Q: A glutamate, one of several on a helical patch edged with leucine and isoleucine, marks the binding site on this Streptomyces DsbA family protein. The target's sequence is: MDEPTAAGPAGTALDVWCELQCPDCHRAQSDLRALRERYGDVLEIRLRHFPLAKHKYAYSAAQAYEEAYAQGRADAYAEAVLARTDELGERGEALLLDVAGELGLDAEEFETALIDGRHLLAVDADQAEGKAIGVAGTPTYVIGGERLDGGKSQEGLRERIEEIADRLLGR

The starting binder, a nanobody, is: QVQLVESGGGLVQAGGSLRLSCAASGITISDYWMAWYRQDPGKQRALVARILRLGYTKYDDSVKGRFTISRDNAKNTVHLQMNSLKPEDTAVYYCNAEDRILDLDYWGQGTQVTVSS

Predicted starting complex, target first:
């Protein structure tokens, strides 16, 4: 989904605490696609920013994601950047801008957004909330009040998320 | 004082090549959007190519695949490599430096490019 989906009235949401320089967040993408396919709009999947200090460009990439969101291509942008985490480490913000251009986004507005700080508060707010609920690495999943650490192992994690989602949806 | 000085224009046969250069002083080109514009008699200047601070390049459709904008940050110089030139590429070409956040806009004096058939 390139734009956020509105939560339903009783809202079942999966928050994925993530950052775009993280290889484990890249590996999580196939599971997230499967979850979107299985649950459609009844499960809102939200990317929550948690830039790790060890990844030099994670903070810039979070701001870039927010600009891609503002331009309507957030999901495509995140997938494209996550597929190139080594290249992001090498090229930094130049890669972030090239991906925006490849997706047909307004590169001039995008580059301006990386410089003028318009998205810093949104990123900081997510990171602060993540810390407050005990997020310590990426990816970390939160659904139904349960926190699941995907940074150590991805095995069985989609199935566990599905179990929780089915319980919440009465299935 | 900011100065942008173009060079490399001239007369060339159709199908030929030219390389324009823009030497900048008073600014560091890597802090600016650098661009080449063209001006036809009686018309407003039109963007030909731009290179953003982070290196992303943008081209007018009429020159894609034929022209390449590049910069040499160490020499503080921007270039426009113009290949497969056509008579309709005949114009005065201007170097431009822009900072959208500070609303700064600098121009060179222009260099004539003439492509004969």
């Amino acid at each position: 989904m390139d734009e956020p989906t509105a939560a339903g009235p009783a809202g079942t949401a999966l928050d994925v605490w993530c950052e775009l320089q993280c290889p484990d967040c890249h590996r999580a993408q196939s599971d997230l696609r499967a979850l979107r396919e299985r649950y459609g709009d009844v499960l809102e999947i939200r990317l929550r920013h948690f830039p790790l200090a060890k990844h030099k460009y994670a903070y810039s990439a979070a701001q870039a994601y927010e600009e891609a969101y503002a331009q309507g291509r957030a999901d495509a942008y995140a997938e494209a950047v996550l597929a190139r985490t080594d290249e992001l480490g090498e090229r930094g913000e130049a890669l972030l801008l090239d991906v925006a251009g490849e997706l047909g986004l307004d590169a001039e507005e995008f580059e301006t957004a990386l410089i003028d700080g318009r998205h810093l508060l949104a990123v900081d707010a997510d990171q602060a909330e993540g810390k407050a609920i005990g997020v310590a690495g990426t990816p970390t999943y939160v659904i139904g009040g349960e926190r699941l650490d995907g940074g150590k192992s991805q095995e069985g994690l989609r199935e566990r998320i599905e179990e929780i989602a089915d319980r919440l949806l009465g299935r | 004082q900011v100065q942008l000085v173009e060079s490399g224009g001239g007369l060339v046969q159709a199908g030929g090549s030219l390389r324009l250069s823009c030497a900048a002083s008073g600014i560091t080109i890597s802090d600016y959007w650098m661009a080449w514009y063209r001006q036809d008699p009686g018309k407003q200047r039109a963007l030909v190519a731009r290179i953003l601070r982070l290196g992303y390049t943008k081209y007018d459709d009429s020159v894609k695949g034929r022209f390449t904008i590049s910069r040499d940050n160490a020499k503080n110089t921007v270039h426009l490599q113009m290949n497969s030139l056509k008579p309709e590429d005949t114009a005065v070409y201007y170097c431009n430096a822009e900072d959208r956040i500070l609303d700064l806009d600098y121009w060179g004096q222009g260099t004539q490019v003439t492509v004969s058939s």

How do they meet?

A: All structures and binding effects here are computed, not measured, and nanobody numbering is sequential. That glutamate is the target's Glu111, hydrogen-bonded to the binder's Trp33 in CDR1 and the backbone of Arg53 and Leu54 in CDR2. Nearby, the target's Glu108 forms salt bridges with the binder's Arg50, Lys58 and Arg100, while its Leu97 and Ile115 offer nonpolar surface.

Q: Is the mutant with Trp33Tyr and Leu54Lys predicted to be the better binder?

A: No, it is predicted to be far worse, with no reliable placement on the target. Trp33 lies against the target's Glu108 and bonds to Glu111, while Leu54 touches Glu93, Leu97 and Glu111. A smaller ring or a charge beside Leu97 could be responsible.

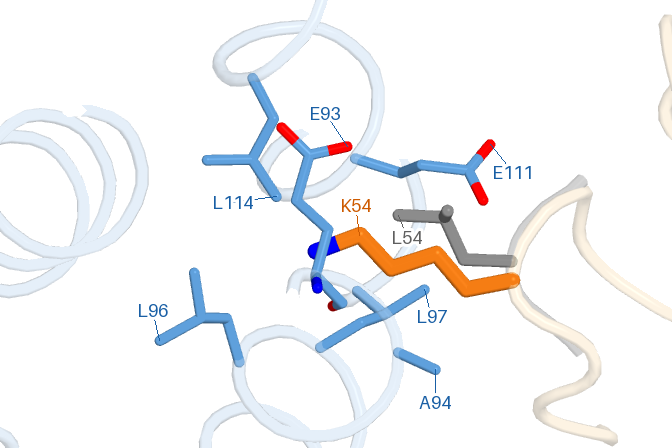
Leu54Lys overlaid on the earlier pose near Glu93, Leu97 and Glu111, with the old side chain gray, the new orange and target residues blue. Dashes in these pictures mark polar contacts in a single prediction; the text follows the consensus of the predictions, so the two can differ.

Q: True or false: Tyr56Lys in CDR2 would favor binding.

A: False; it is predicted to disfavor binding strongly, and the docking becomes uncertain. Tyrosine covers the target's Leu97, Gly101 and Ala107. Despite the acidic surroundings, this spot is uncharged and probably suits a flat ring better than a flexible cation.

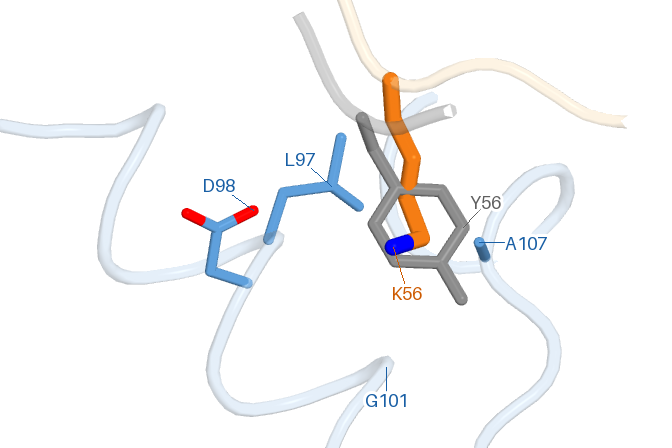
Tyr56Lys near the target's Leu97, Gly101 and Ala107.

Q: Can the mutant with Leu52Pro and Arg100Leu out-bind the best design so far?

A: No, it is predicted to fall far short, without a convincing pose. Leu52 nestles among the target's Leu97, Ala107, Glu108 and Glu111, and Arg100 in CDR3 pairs with Glu108 and Glu109. Proline may distort CDR2, and leucine cannot form salt bridges; either could explain it.

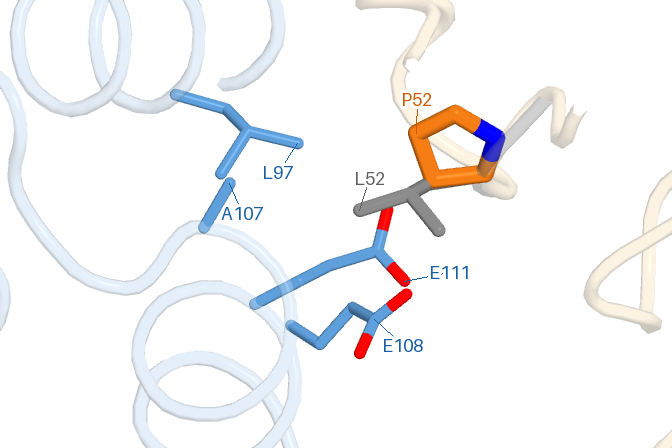
Leu52Pro overlaid on the earlier pose near the target's Leu97, Ala107, Glu108 and Glu111.

Q: Would Arg50Ser with Leu54Gln likely compromise the binder's hold?

A: Yes, severely in the prediction, which settles on no clear arrangement. Serine cannot replace Arg50's salt bridge to the target's Glu108, and glutamine brings a polar group toward Leu97. Their separate costs are unknown.

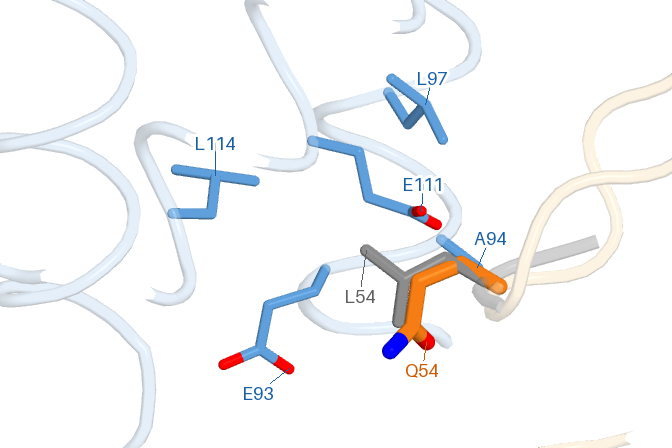
Leu54Gln near the target's Glu93, Leu97 and Glu111.

Q: Characterise the effect of Trp33Gly on binding.

A: Unfavorable: predicted binding suffers. Glycine gives up tryptophan's packing against the target's Glu108 and its hydrogen bond to Glu111. The binder's Lys58 also loses its salt bridge to Glu108, suggesting that the ring helps organize its neighbors.

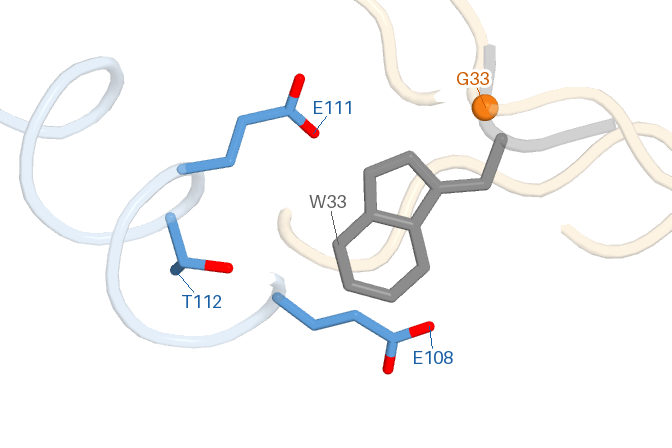
Trp33Gly near the target's Glu108 and Glu111.

Q: Does Arg50Phe make this a better or a worse binder?

A: A much worse one, as modelled, with no dependable docking. This substitution alone replaces a charged partner of the target's Glu108 with a rigid nonpolar ring. Both the lost charge and the awkward shape may matter.

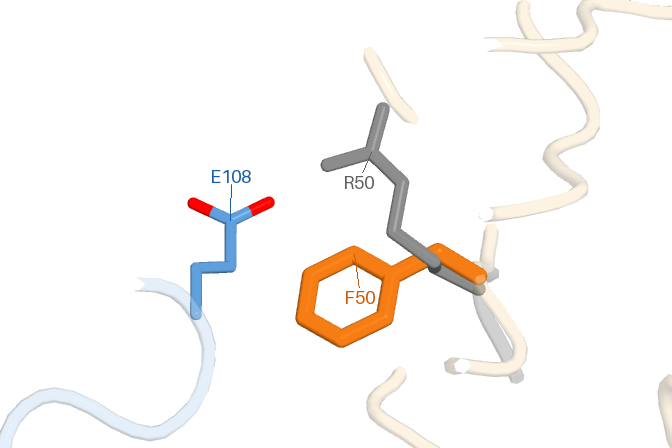
Arg50Phe near the target's Glu108.

Q: Is the mutant with Leu52Tyr and Arg53Thr predicted to bind better?

A: No, the prediction is far worse, and its position is unresolved. Tyrosine adds length and a hydroxyl where Leu52 meets the target's Leu97 and Ala107. Threonine removes Arg53's salt bridge to Glu111 and offers less surface to Ile115. Neither can be blamed individually.

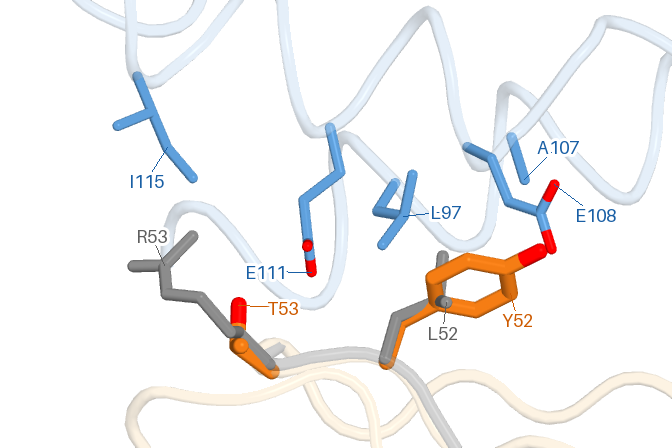
Leu52Tyr and Arg53Thr overlaid on the earlier pose near the target's Ala107, Glu111 and Ile115.

Q: True or false: Arg50Met with Tyr56His would favor binding.

A: False; together they are expected to weaken it. Met50 still touches the target's Glu108 but cannot pair with its charge. His56 keeps Leu97 but loses Gly101 and Ala107. Each seems only a partial stand-in.

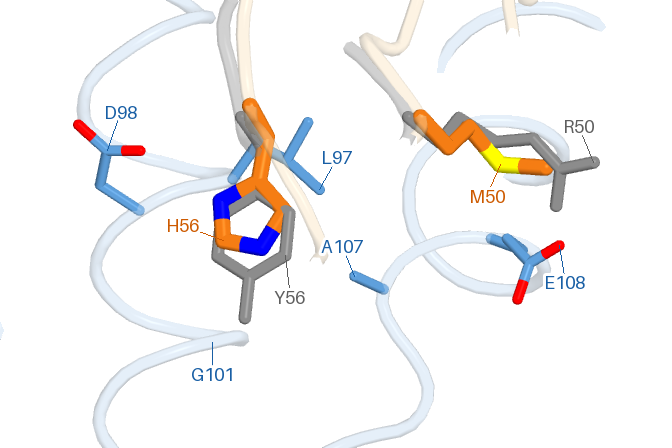
Tyr56His and Arg50Met near the target's Leu97, Gly101, Ala107 and Glu108.

Q: Can Leu52Ile with Tyr56Leu out-bind the best design so far?

A: No, predicted binding falls far short, and no trustworthy pose emerges. The original residues jointly cover the target's Leu97 and Ala107. Both replacements are hydrophobic, so shape may be the problem: isoleucine branches nearer the backbone, and leucine lacks tyrosine's flat face.

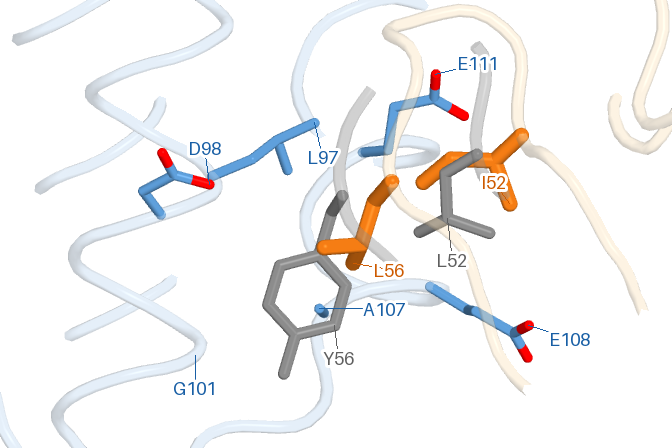
Leu52Ile and Tyr56Leu near the target's Leu97, Gly101 and Ala107.

Q: Would Arg53Leu with Lys58Phe likely compromise the hold?

A: Yes, the predicted hold is far weaker, and the binder moves. The substitutions remove salt bridges to the target's Glu111 and Glu108. Leu53's backbone now bonds to Glu129, and Phe58 meets Met1 and Ile133, away from the original site. The binder's Leu52, Tyr56 and Arg100 lose contacts too. Which substitution drives the move is unclear.

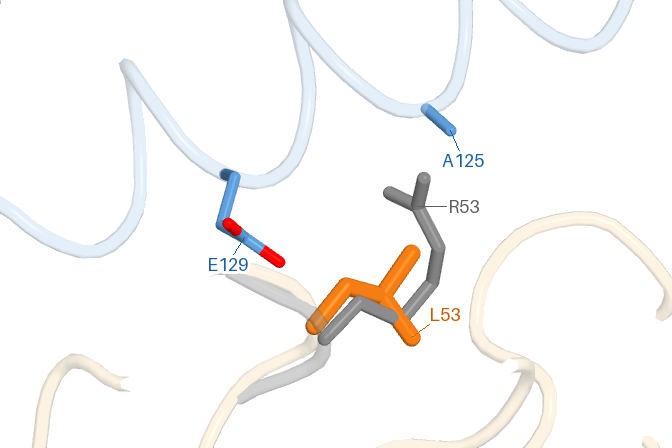
Arg53Leu near the target's Ala125 and Glu129, with the old binder overlaid on the new pose.

Q: Characterise the effect of Leu54Phe with Asp99Asn.

A: Favorable: predicted binding improves, and this becomes the best design so far. Phe54 keeps leucine's contacts, including the backbone bond to the target's Glu111, and also reaches Ile115, although the binder's Arg53 loses its salt bridge to Glu111. Position 99 in CDR3 makes no lasting contact before or after, but removing a negative charge near an acidic surface could help, so the credit cannot be assigned.

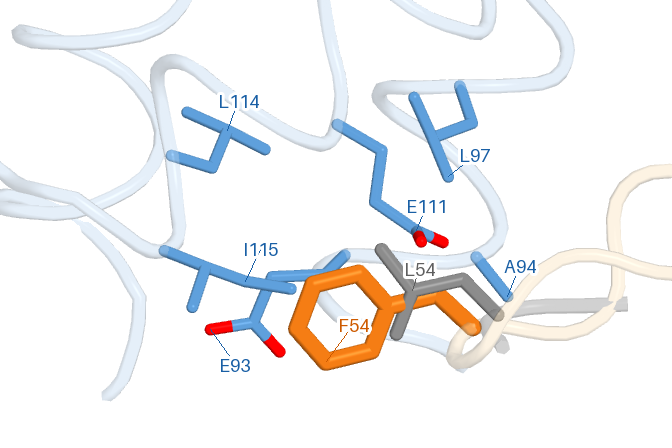
Leu54Phe near the target's Leu97, Glu111 and Ile115.

Q: From that design, does Phe54Gly make a better or a worse binder?

A: A far worse one by prediction, lacking a credible pose. Glycine retains a backbone able to hydrogen-bond, but nothing to cover the target's Glu93, Leu97 and Ile115. The side chain's packing therefore appears central.

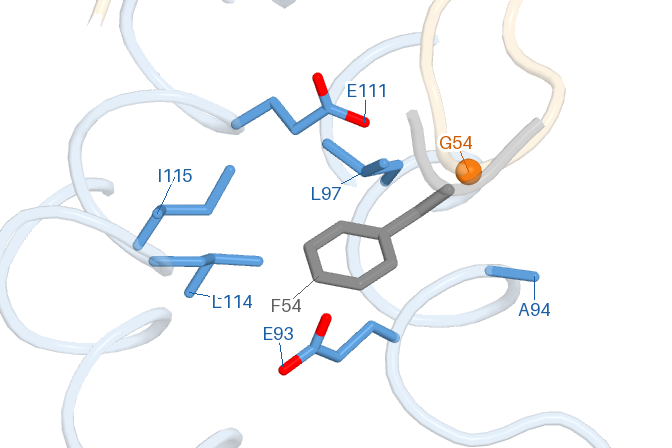
Phe54Gly near the target's Glu93, Leu97 and Ile115.

Q: Is the Arg53Ile mutant predicted to be the better binder?

A: Yes, it is predicted better and becomes the best design so far. Arginine, already without its salt bridge, rests against the target's Glu111 and Ile115. Isoleucine keeps the backbone bond to Glu111 and the Ile115 contact, though the binder's Ile101 leaves the target's Thr112. No added contact explains the gain; a compact nonpolar side chain may simply suit Ile115 in this design.

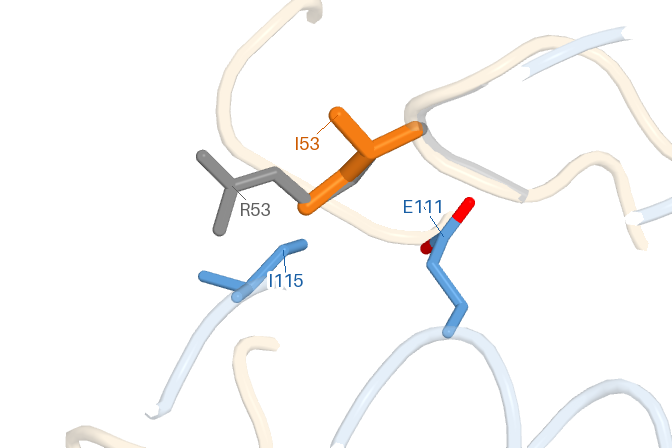
Arg53Ile near the target's Glu111 and Ile115.

Q: True or false: adding Arg50Ile and Ile101Gly would favor binding.

A: False; predicted binding drops sharply and the pose shifts. Ile50 loses the salt bridge to the target's Glu108, and Gly101 in the binder's CDR3 abandons Ile115 and Asp116. The binder's Arg100 also lets go of Glu108. Charge pairing and packing disappear together, so either may contribute.

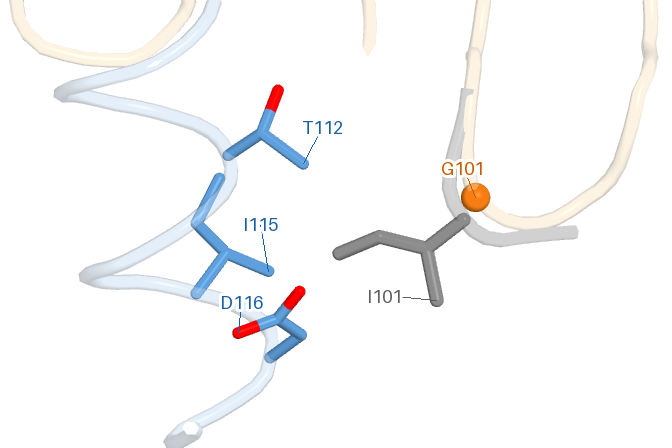
Ile101Gly near the target's Thr112, Ile115 and Asp116.

Q: Can the Leu52Phe mutant out-bind the best design so far?

A: No, it is predicted roughly to tie, and is not kept. Phenylalanine touches the target's Ala107, Glu108 and Glu111, as leucine does. The binder's Ile101 regains Thr112, but Phe54 loses Leu97 and Arg100 loses its salt bridge to Glu108. The ring apparently fits by trading contacts elsewhere.

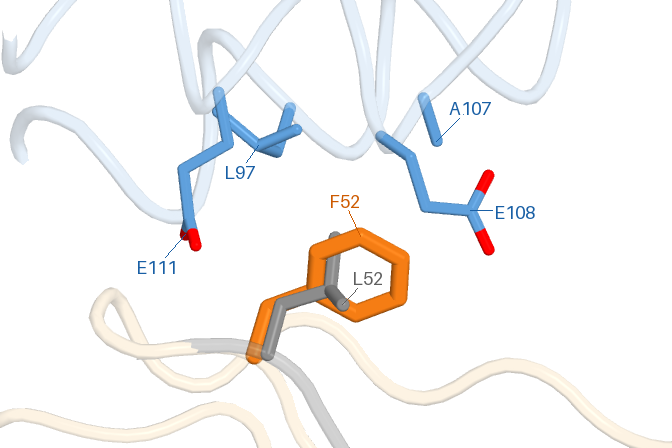
Leu52Phe near the target's Ala107, Glu108 and Glu111.

Q: Which design is best overall?

A: The one carrying Arg53Ile, Leu54Phe and Asp99Asn, predicted to bind far better than the start, with a confidently modelled interface in which Phe54 also touches the target's Leu114. Its sequence is: QVQLVESGGGLVQAGGSLRLSCAASGITISDYWMAWYRQDPGKQRALVARILIFGYTKYDDSVKGRFTISRDNAKNTVHLQMNSLKPEDTAVYYCNAENRILDLDYWGQGTQVTVSS

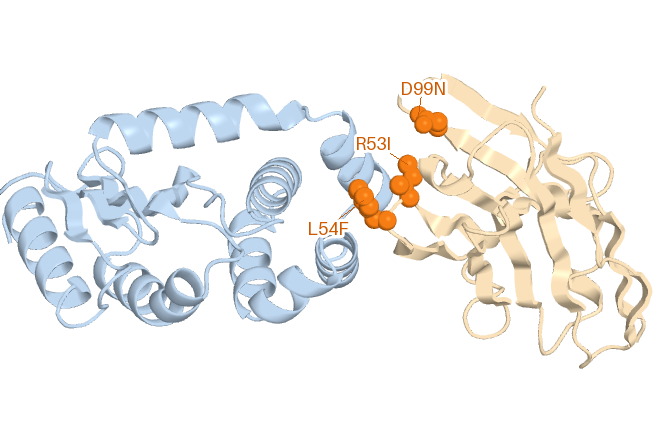
The final complex, with the target pale blue, the binder pale orange and side chains that differ from the start as orange spheres.

Q: What does this target want from a binder?

A: The predictions favor positive charges around the target's Glu108, supplied by the binder's Arg50, Lys58 and Arg100, with the evidence clearest for Arg50. They favor hydrogen bonds to Glu111 from Trp33 and the backbone at 53 and 54.

Beside these, they favor fitted nonpolar or aromatic side chains: leucine or phenylalanine at 52, isoleucine at 53, phenylalanine at 54 and tyrosine at 56, covering the target's Leu97, Ala107 and Ile115, with the binder's Ile101 alongside. They disfavor glycine at 33 or 54, phenylalanine at 50 and lysine at 56. Even on this acidic surface, positive charge appears useful chiefly where it meets a carboxylate directly.